# Mutating a minibinder against a GNAT family N-acetyltransferase

A proline on a surface helix is the landmark of this site on a GNAT family N-acetyltransferase, with a phenylalanine beside it and a glycine-rich loop nearby. The binder is a three-helix protein of 69 residues. Every structure and binding outcome described here is computed, not measured.

Target sequence: MRIRPARPDEAALLSAIALRSKAYWGYDEAFMAACREELTLDPAAIERRRTAVAEAGGRVLGFVTLVGTPPQGELGMLFVEPDSIGRGVGRRLVDHVRERAGAIGFRRLTIDADPNAEPFYLAMGATRIGTTPSESIPGRELPLLALEIAAAAGA

Starting binder: SMKLSFEELLKLIDEIIEEEREKLKAGELTPEESLEAMALIKEQAEGMGDKEEGEIAWKTFQDKYADLH

The predicted pose of the binder on its target:
Amino acid sequence: MRIRPARPDEAALLSAIALRSKAYWGYDEAFMAACREELTLDPAAIERRRTAVAEAGGRVLGFVTLVGTPPQGELGMLFVEPDSIGRGVGRRLVDHVRERAGAIGFRRLTIDADPNAEPFYLAMGATRIGTTPSESIPGRELPLLALEIAAAAGA
Amino acid sequence: SMKLSFEELLKLIDEIIEEEREKLKAGELTPEESLEAMALIKEQAEGMGDKEEGEIAWKTFQDKYADLH
Repeated sequence: MRIRPARPDEAALLSAIALRSKAYWGYDEAFMAACREELTLDPAAIERRRTAVAEAGGRVLGFVTLVGTPPQGELGMLFVEPDSIGRGVGRRLVDHVRERAGAIGFRRLTIDADPNAEPFYLAMGATRIGTTPSESIPGRELPLLALEIAAAAGA
Repeated sequence: SMKLSFEELLKLIDEIIEEEREKLKAGELTPEESLEAMALIKEQAEGMGDKEEGEIAWKTFQDKYADLH
């Protein structure tokens, strides 16, 4: 498994992965429809959001985005194919985004976390700093997490 | 007498990780259960008489749990 920059022509593929990954938690069709816009990437967003993919055997297994301008940023999206859960794909993608964020100059990334993913982020060293409103589901509050970023060596 | 030895804590970590893996595959894992398990392991690790062993145990749990995803 290798991590690489996503290509702009992968936007539709990554959007489909996001939808499958989110639906894996058992959300119904109405909930998924409400989230569709939020889960859709366009080709221009791929580079703007510093999108990276995990790939094995020519297949994309998942992706991650890094948004914002240093020193404060956001881990915007992290999604793994449901049939690839349990292979450490999510961990590899978060490790990549931490390393890249440090190299760019970020000191902290926020995460608007799906409740089902909060334990994973806590295991990765994130801390809960509050809640934030869901952009897609009126009245829903999400865990708001922070991931502290070590300064790059030689900075 | 309720404290786990380092070896006992590592065994408990493995048991919890395997339970979480099976529940995840079955679609039965809830975030509340995962958070409770994490809190238990953290409490045991922080209560270790040997601080280094506690830090190793906690890191071991974090690494194994992250590998579930």

At the outset, binder Pro31, Ser34, Leu35 and Met38 in helix 2 and Tyr65 in helix 3 gather around that proline, Pro119. The binder's last three residues form backbone hydrogen bonds with target Gly86, Gly88 and Gly90. Each round mutates the baseline, meaning the best binder so far.

## Round 1: p.Leu68Lys

With p.Leu68Lys, the modelled interaction gets weaker, and the starting design remains the baseline. Leu68 ends binder helix 3 and makes a backbone hydrogen bond to target Gly86. Lysine could in principle make the same bond, but the variant cannot be placed reliably on the target, leaving the cause unclear.

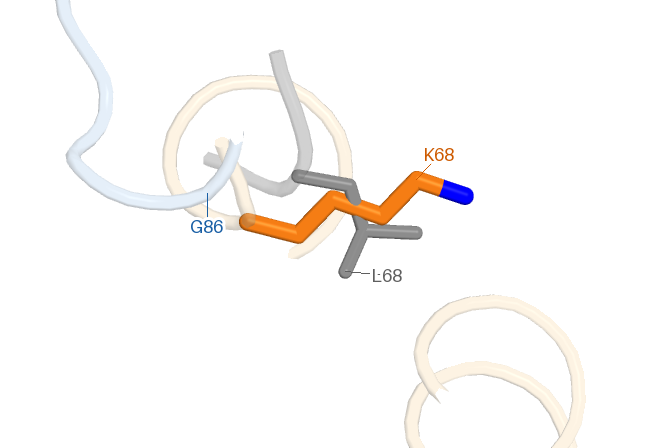
The p.Leu68Lys variant is overlaid on the earlier pose, with the old side chain gray, the new one orange and target Gly86 blue. These views use one predicted model apiece and draw its polar contacts as dashes; the text counts only contacts that most of the models share.

## Round 2: p.His69Phe

The mutation p.His69Phe gives a better predicted binder and is carried forward. At the binder's C-terminus, both residues rest against target Phe120 and bond to the Gly90 backbone, while phenylalanine adds a backbone hydrogen bond to Val89. A less polar side chain plausibly suits the hydrophobic surface of Phe120.

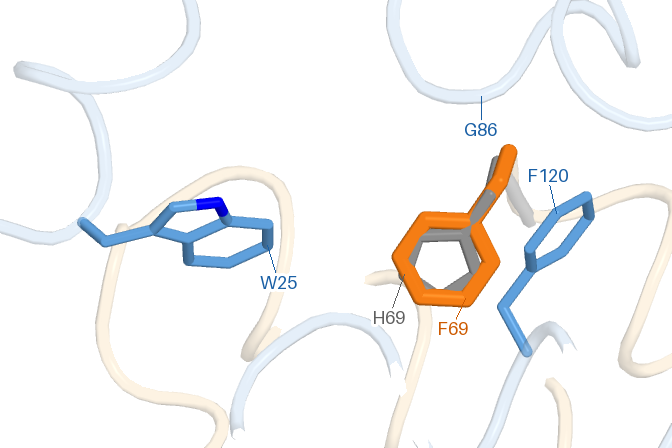
The p.His69Phe site is shown with target Trp25, Gly86 and Phe120.

## Round 3: p.Met38Ile

The calculation strongly disfavors p.Met38Ile, so methionine stays. From helix 2, Met38 spans target Pro119, Leu122 and Ala123, whereas isoleucine reaches only Pro119. Binder Pro31 also loses Pro119, although Gln62 gains a hydrogen bond to the target's Ala123 backbone. The shorter, beta-branched side chain probably cannot cover the patch that flexible methionine fills.

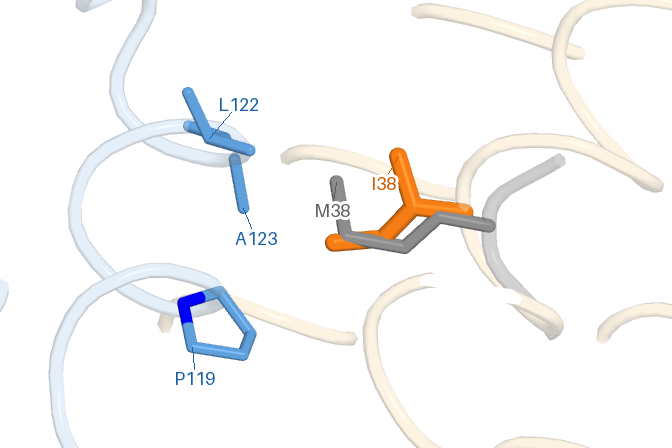
Target Pro119, Leu122 and Ala123 appear beside p.Met38Ile.

## Round 4: p.Leu24Lys + p.Leu35Met + p.Asp63Val

The p.Leu24Lys + p.Leu35Met + p.Asp63Val variant is predicted to bind much more weakly and is dropped. In binder helix 1, Leu24 lies against target Trp25 and Ile85 and bonds through its backbone to Tyr24; lysine loses the bond and only grazes the other two. Met35 trades target Pro119 for Glu118 and Leu122. Val63 still touches target Arg91 but lacks the aspartate's salt bridge and backbone hydrogen bond.

Contacts also shift elsewhere, notably along helix 3. Lost hydrophobic packing and lost charge pairing may both contribute.

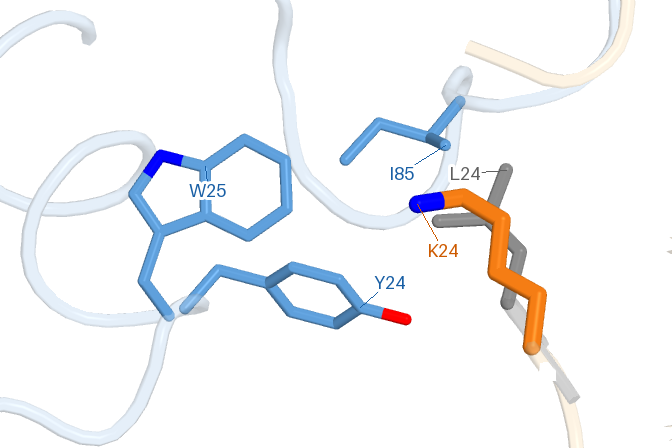
The p.Leu24Lys site is drawn with target Tyr24, Trp25 and Ile85.

## Round 5: p.Pro31Met + p.Leu68Thr

Combining p.Pro31Met + p.Leu68Thr yields a far poorer predicted binder, and neither is kept. Pro31 normally sits against target Pro115, Asn116 and Pro119, and Leu68 bonds to Gly86, but the variant has no dependable binding geometry. Proline suits the start of helix 2 and threonine forms helices less readily than leucine, so either mutation might disturb local shape.

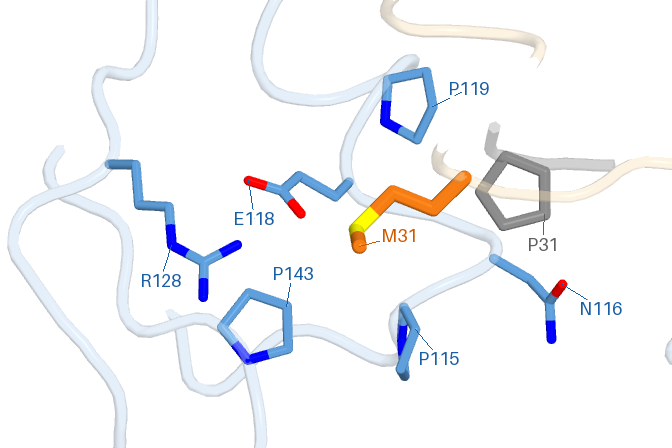
Target residues around p.Pro31Met include Pro115, Asn116 and Pro119.

## Round 6: p.Leu24Lys + p.Leu35Val

The modelled interaction gets much weaker with p.Leu24Lys + p.Leu35Val, and the baseline stands. The two leucines ordinarily cover target Trp25 and Ile85 on one side and Pro119 on the other. No trustworthy arrangement emerges for the variant, though adding charge at one hydrophobic contact and shortening the other could loosen both.

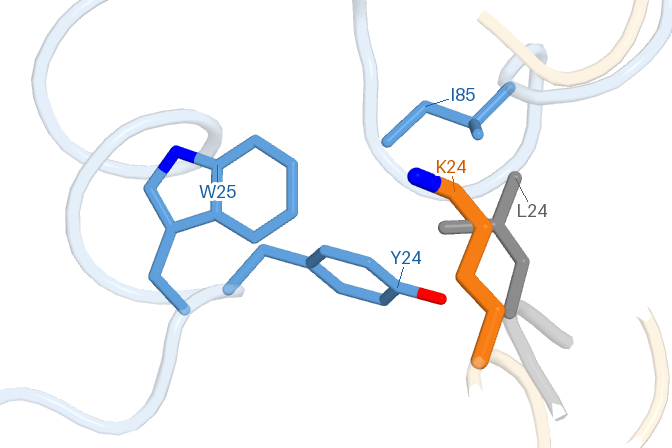
Target Tyr24, Trp25 and Ile85 are shown near p.Leu24Lys.

## Round 7: p.Pro31Val + p.Asp63Glu + p.Phe69Leu

The set p.Pro31Val + p.Asp63Glu + p.Phe69Leu is heavily disfavored by the calculation and is discarded. Val31 retains target Pro119 but loses Pro115 and Asn116. Glu63, despite keeping the negative charge, scarcely reaches target Arg91. Leu69 stays against target Phe120 without the backbone bonds to Val89 and Gly90, and binder Leu24 slips off Trp25. New contacts from binder Gln62 and Ala66 apparently cannot offset these scattered losses.

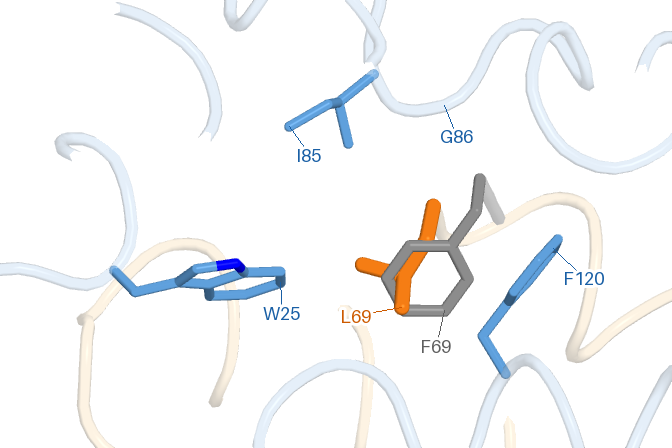
The p.Phe69Leu site appears with target Trp25, Ile85, Gly86 and Phe120.

## Round 8: p.Leu35Pro + p.Asp63Gly + p.Tyr65Phe

With p.Leu35Pro + p.Asp63Gly + p.Tyr65Phe, predicted binding is far weaker, so the baseline is unchanged. The original residues engage target Pro119, Arg91 and the Pro119–Phe120–Ala123 patch, respectively; the variant's placement is too uncertain to assign contacts. Proline inside helix 2 and glycine inside helix 3 could each destabilize the fold, masking any effect of Phe65.

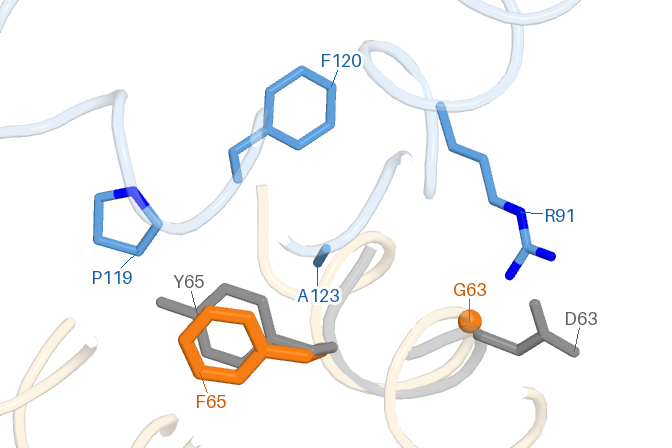
Both p.Tyr65Phe and p.Asp63Gly are shown with target Arg91, Pro119, Phe120 and Ala123.

## Round 9: p.Arg21Lys + p.Leu35Lys + p.Gln62Lys

A poorer predicted binder results from p.Arg21Lys + p.Leu35Lys + p.Gln62Lys, and none is retained. Position 21 loses a marginal contact with target Gly86, while position 62 keeps its contact with Ala123. Lys35 leaves target Pro119 for a salt bridge with Glu118, which also brings it near Arg128. Repulsion from that arginine and the lost packing may outweigh the new ion pair.

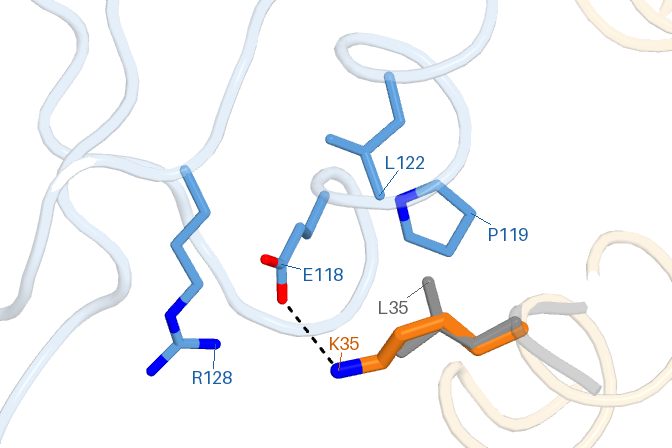
Target Glu118, Pro119, Leu122 and Arg128 are drawn around p.Leu35Lys.

## Round 10: p.Met38Ile + p.Ala66Glu + p.Asp67Leu

The calculation sharply disfavors p.Met38Ile + p.Ala66Glu + p.Asp67Leu, which is set aside. In the baseline, Met38 covers the target's Pro119 helix, Ala66 touches target Arg91 and Met124, and Asp67 pairs with Arg91 and bonds to Gly88. The variant finds no convincing position on the target. Ile38 is damaging alone in round 3 and could suffice to explain the result.

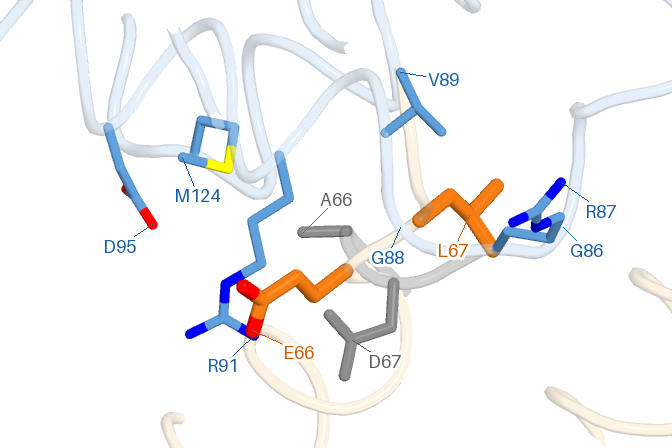
Overlaid on the earlier pose, p.Ala66Glu and p.Asp67Leu appear with target residues including Gly88, Arg91 and Met124.

## Round 11: p.Asp67Glu

Predicted binding is essentially unchanged by p.Asp67Glu, and the baseline keeps aspartate. Near the end of helix 3, glutamate preserves the backbone bond to target Gly88 and the salt bridge to Arg91, although it no longer packs against the arginine. This position seems to accommodate the extra methylene group.

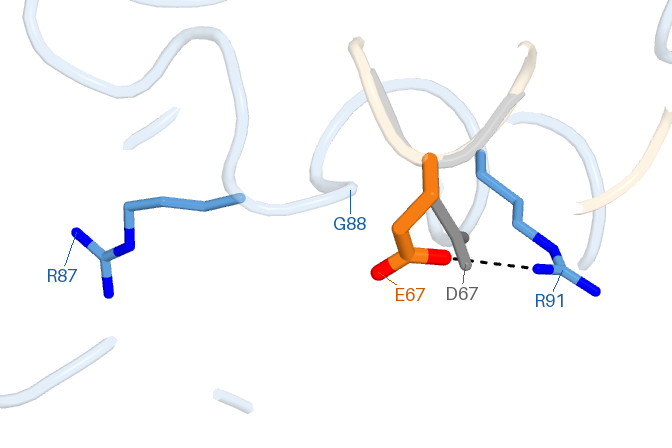
The p.Asp67Glu site is shown beside target Arg87, Gly88 and Arg91.

## Round 12: p.Asp14Lys + p.Glu43Lys

The p.Asp14Lys + p.Glu43Lys variant is predicted to bind more weakly and is not adopted. These positions, in helices 1 and 2, make no consistent target contact before or after mutation, so contacts do not explain the outcome. Reversing the charges might alter electrostatics within the binder.

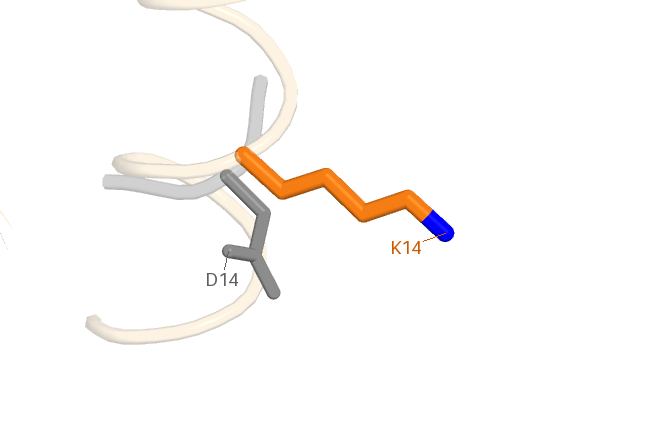
The p.Asp14Lys site has no target residue close enough to draw.

## Round 13: p.Gly27Arg

On its own, p.Gly27Arg leaves the modelled interaction about the same, and the baseline holds. Glycine in the loop between helices 1 and 2 only brushes target Tyr24. Arginine lies against that tyrosine, and binder Phe69 picks up target Trp25, yet the added contact brings no clear computed benefit.

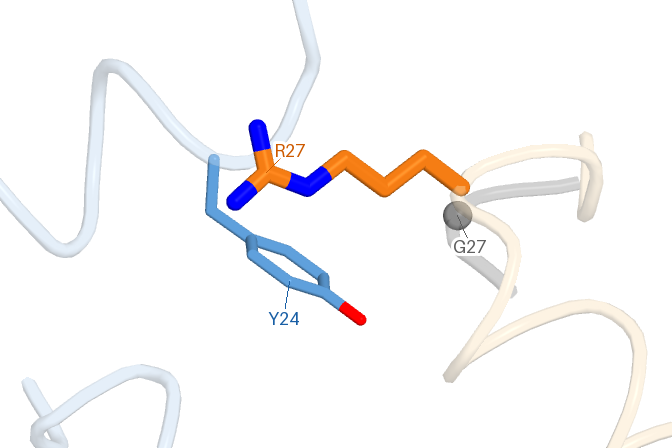
Target Tyr24 is drawn next to p.Gly27Arg.

## Round 14: p.Asp67Tyr + p.Phe69Leu

The pair p.Asp67Tyr + p.Phe69Leu is neither favored nor disfavored by the calculation and is not carried forward. Tyr67 gives up the salt bridge to target Arg91 and leans on Arg87 and Gly88, keeping its backbone bond. Leu69 retains target Phe120 and Gly90, adds Ile85 and loses the Val89 bond. Both mutations may be neutral, or their effects may cancel.

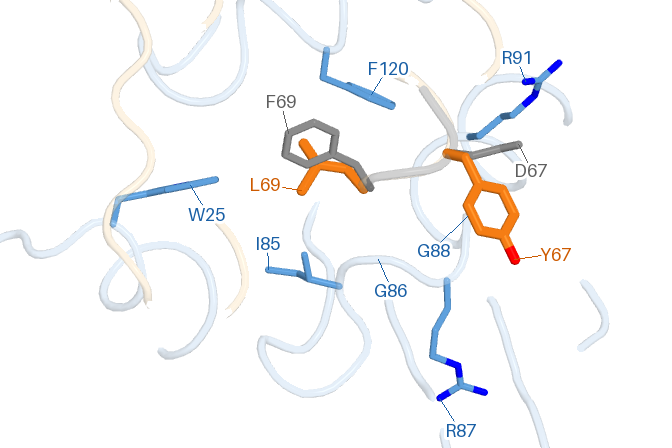
Target residues including Ile85, Arg87, Gly88 and Phe120 accompany p.Phe69Leu and p.Asp67Tyr.

## Round 15: p.Phe69Tyr

The mutation p.Phe69Tyr gives a comparable predicted binder, so phenylalanine remains. Tyrosine keeps target Phe120 and the Gly90 bond and reaches Trp25, but loses the Val89 bond; binder Pro31 also parts from Pro119. The hydroxyl appears tolerated, and the Val89 bond looks dispensable.

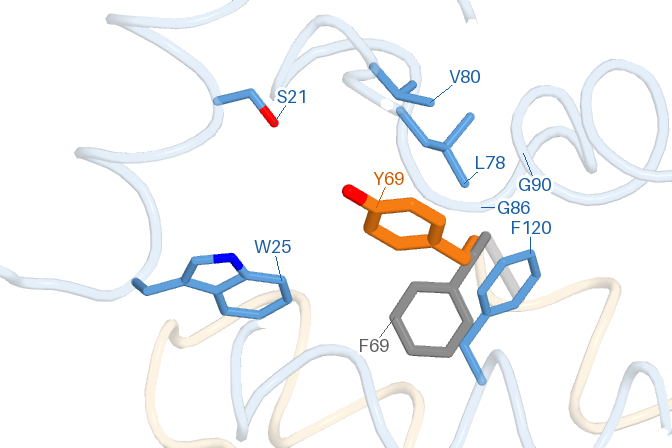
The p.Phe69Tyr site is shown among target residues including Trp25, Val80, Gly90 and Phe120.

## Round 16: p.Tyr65Phe + p.Asp67Tyr

With p.Tyr65Phe + p.Asp67Tyr, the modelled interaction gets stronger, and both enter the baseline. Phe65 covers target Pro119, Phe120 and Ala123 just as tyrosine does. Tyr67 spreads over target Gly86, Arg87, Gly88 and Arg91 and retains the Gly88 bond. Binder Ala66 gains target Phe120, and Phe69 gains Trp25 while losing its Val89 bond.

The salt bridges from binder positions 63 and 67 to Arg91 both disappear. Broader packing, including a flat ring against the glycine-rich backbone, may more than compensate, but neither mutation is tested alone.

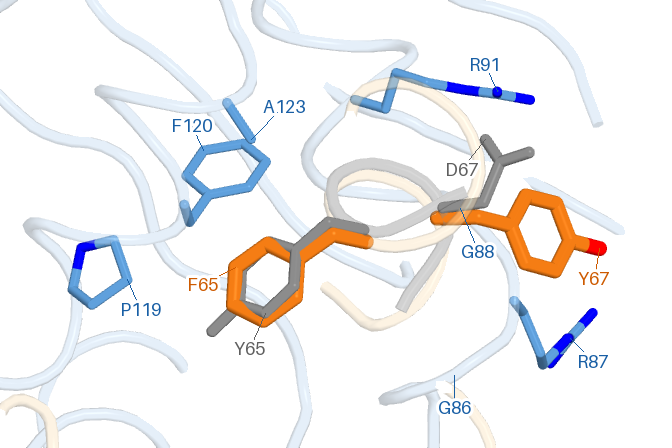
Both p.Asp67Tyr and p.Tyr65Phe appear with target Gly86, Arg87, Gly88, Arg91, Pro119, Phe120 and Ala123.

## Round 17: p.Glu20Ile + p.Glu22Lys + p.Gly27Arg

The p.Glu20Ile + p.Glu22Lys + p.Gly27Arg variant is predicted to bind more tightly and becomes the baseline. Arg27 again turns a glancing contact with target Tyr24 into packing, while positions 20 and 22 in helix 1 have no lasting target contact in either form. Because Arg27 alone is neutral on the earlier baseline, the gain may involve the helix 1 mutations or the changed background. The contacts do not settle this.

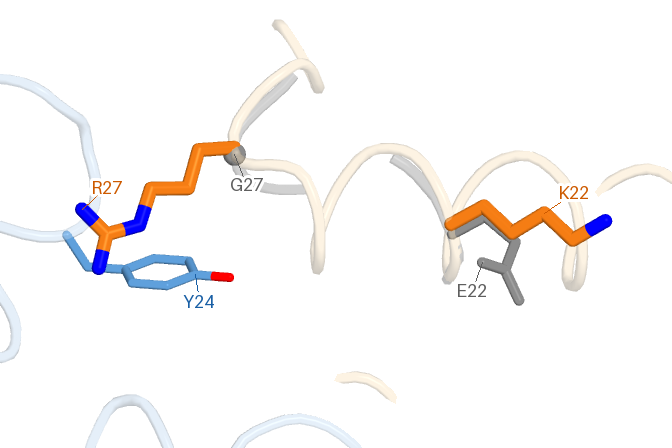
The mutations p.Gly27Arg and p.Glu22Lys are shown with target Tyr24.

## Round 18: p.Ala66Glu

The calculation disfavors p.Ala66Glu, and alanine is retained. From helix 3, Ala66 fits against target Arg91, Phe120 and Met124; glutamate exchanges Phe120 for Ala123. Binder Phe65 also loses Phe120 and Phe69 loses Trp25, although Asp63 regains its salt bridge to Arg91. The larger, charged side chain probably disturbs the neighboring aromatic packing.

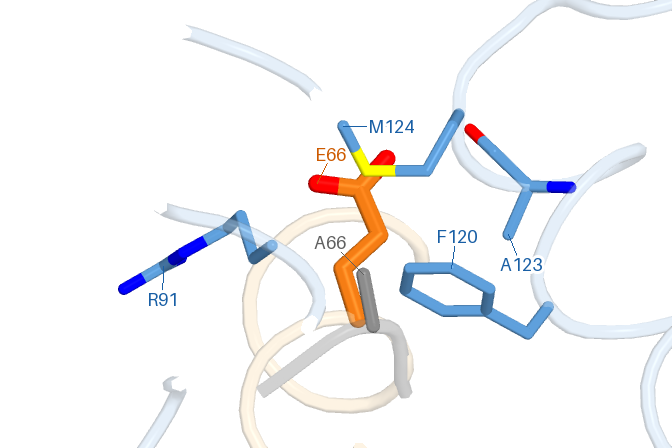
Target Arg91, Phe120, Ala123 and Met124 are drawn around p.Ala66Glu.

## The resulting design

The best design is that of round 17, a far better predicted binder than the start, with a confidently modelled interface. It carries p.Glu20Ile + p.Glu22Lys + p.Gly27Arg + p.Tyr65Phe + p.Asp67Tyr + p.His69Phe.

Final binder: SMKLSFEELLKLIDEIIEEIRKKLKARELTPEESLEAMALIKEQAEGMGDKEEGEIAWKTFQDKFAYLF

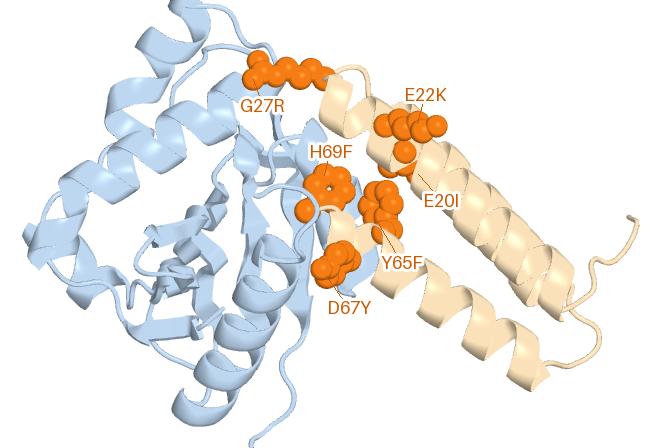
The whole complex is shown with the target pale blue, the binder pale orange and side chains that differ from the start as orange spheres.

## What this target wants from a binder

The predictions favor hydrophobic coverage of the target helix bearing Pro119, Phe120 and Ala123. On the binder, that means long, flexible methionine at 38, small alanine at 66 and an aromatic ring at 65. Pro31 and Leu35 complete this surface, and Leu24 covers target Trp25 and Ile85. These three seem worth keeping, although they are mutated only in combinations.

At the target's glycine-rich loop, the favored designs have backbone hydrogen bonds from binder residues 67 to 69. Phenylalanine is preferred to histidine at 69, with tyrosine comparable, and Tyr67 is favored together with Phe65. Arg27 against target Tyr24 is part of a gain only alongside Ile20 and Lys22.

The predictions argue against isoleucine at 38, glutamate at 66 and lysine at 68. From combined mutations, they also caution against lysine at 24 or 35, reversing the charges at 14 and 43, and placing proline or glycine mid-helix. Salt bridges to target Arg91 or Glu118 do not appear worth the loss of close packing.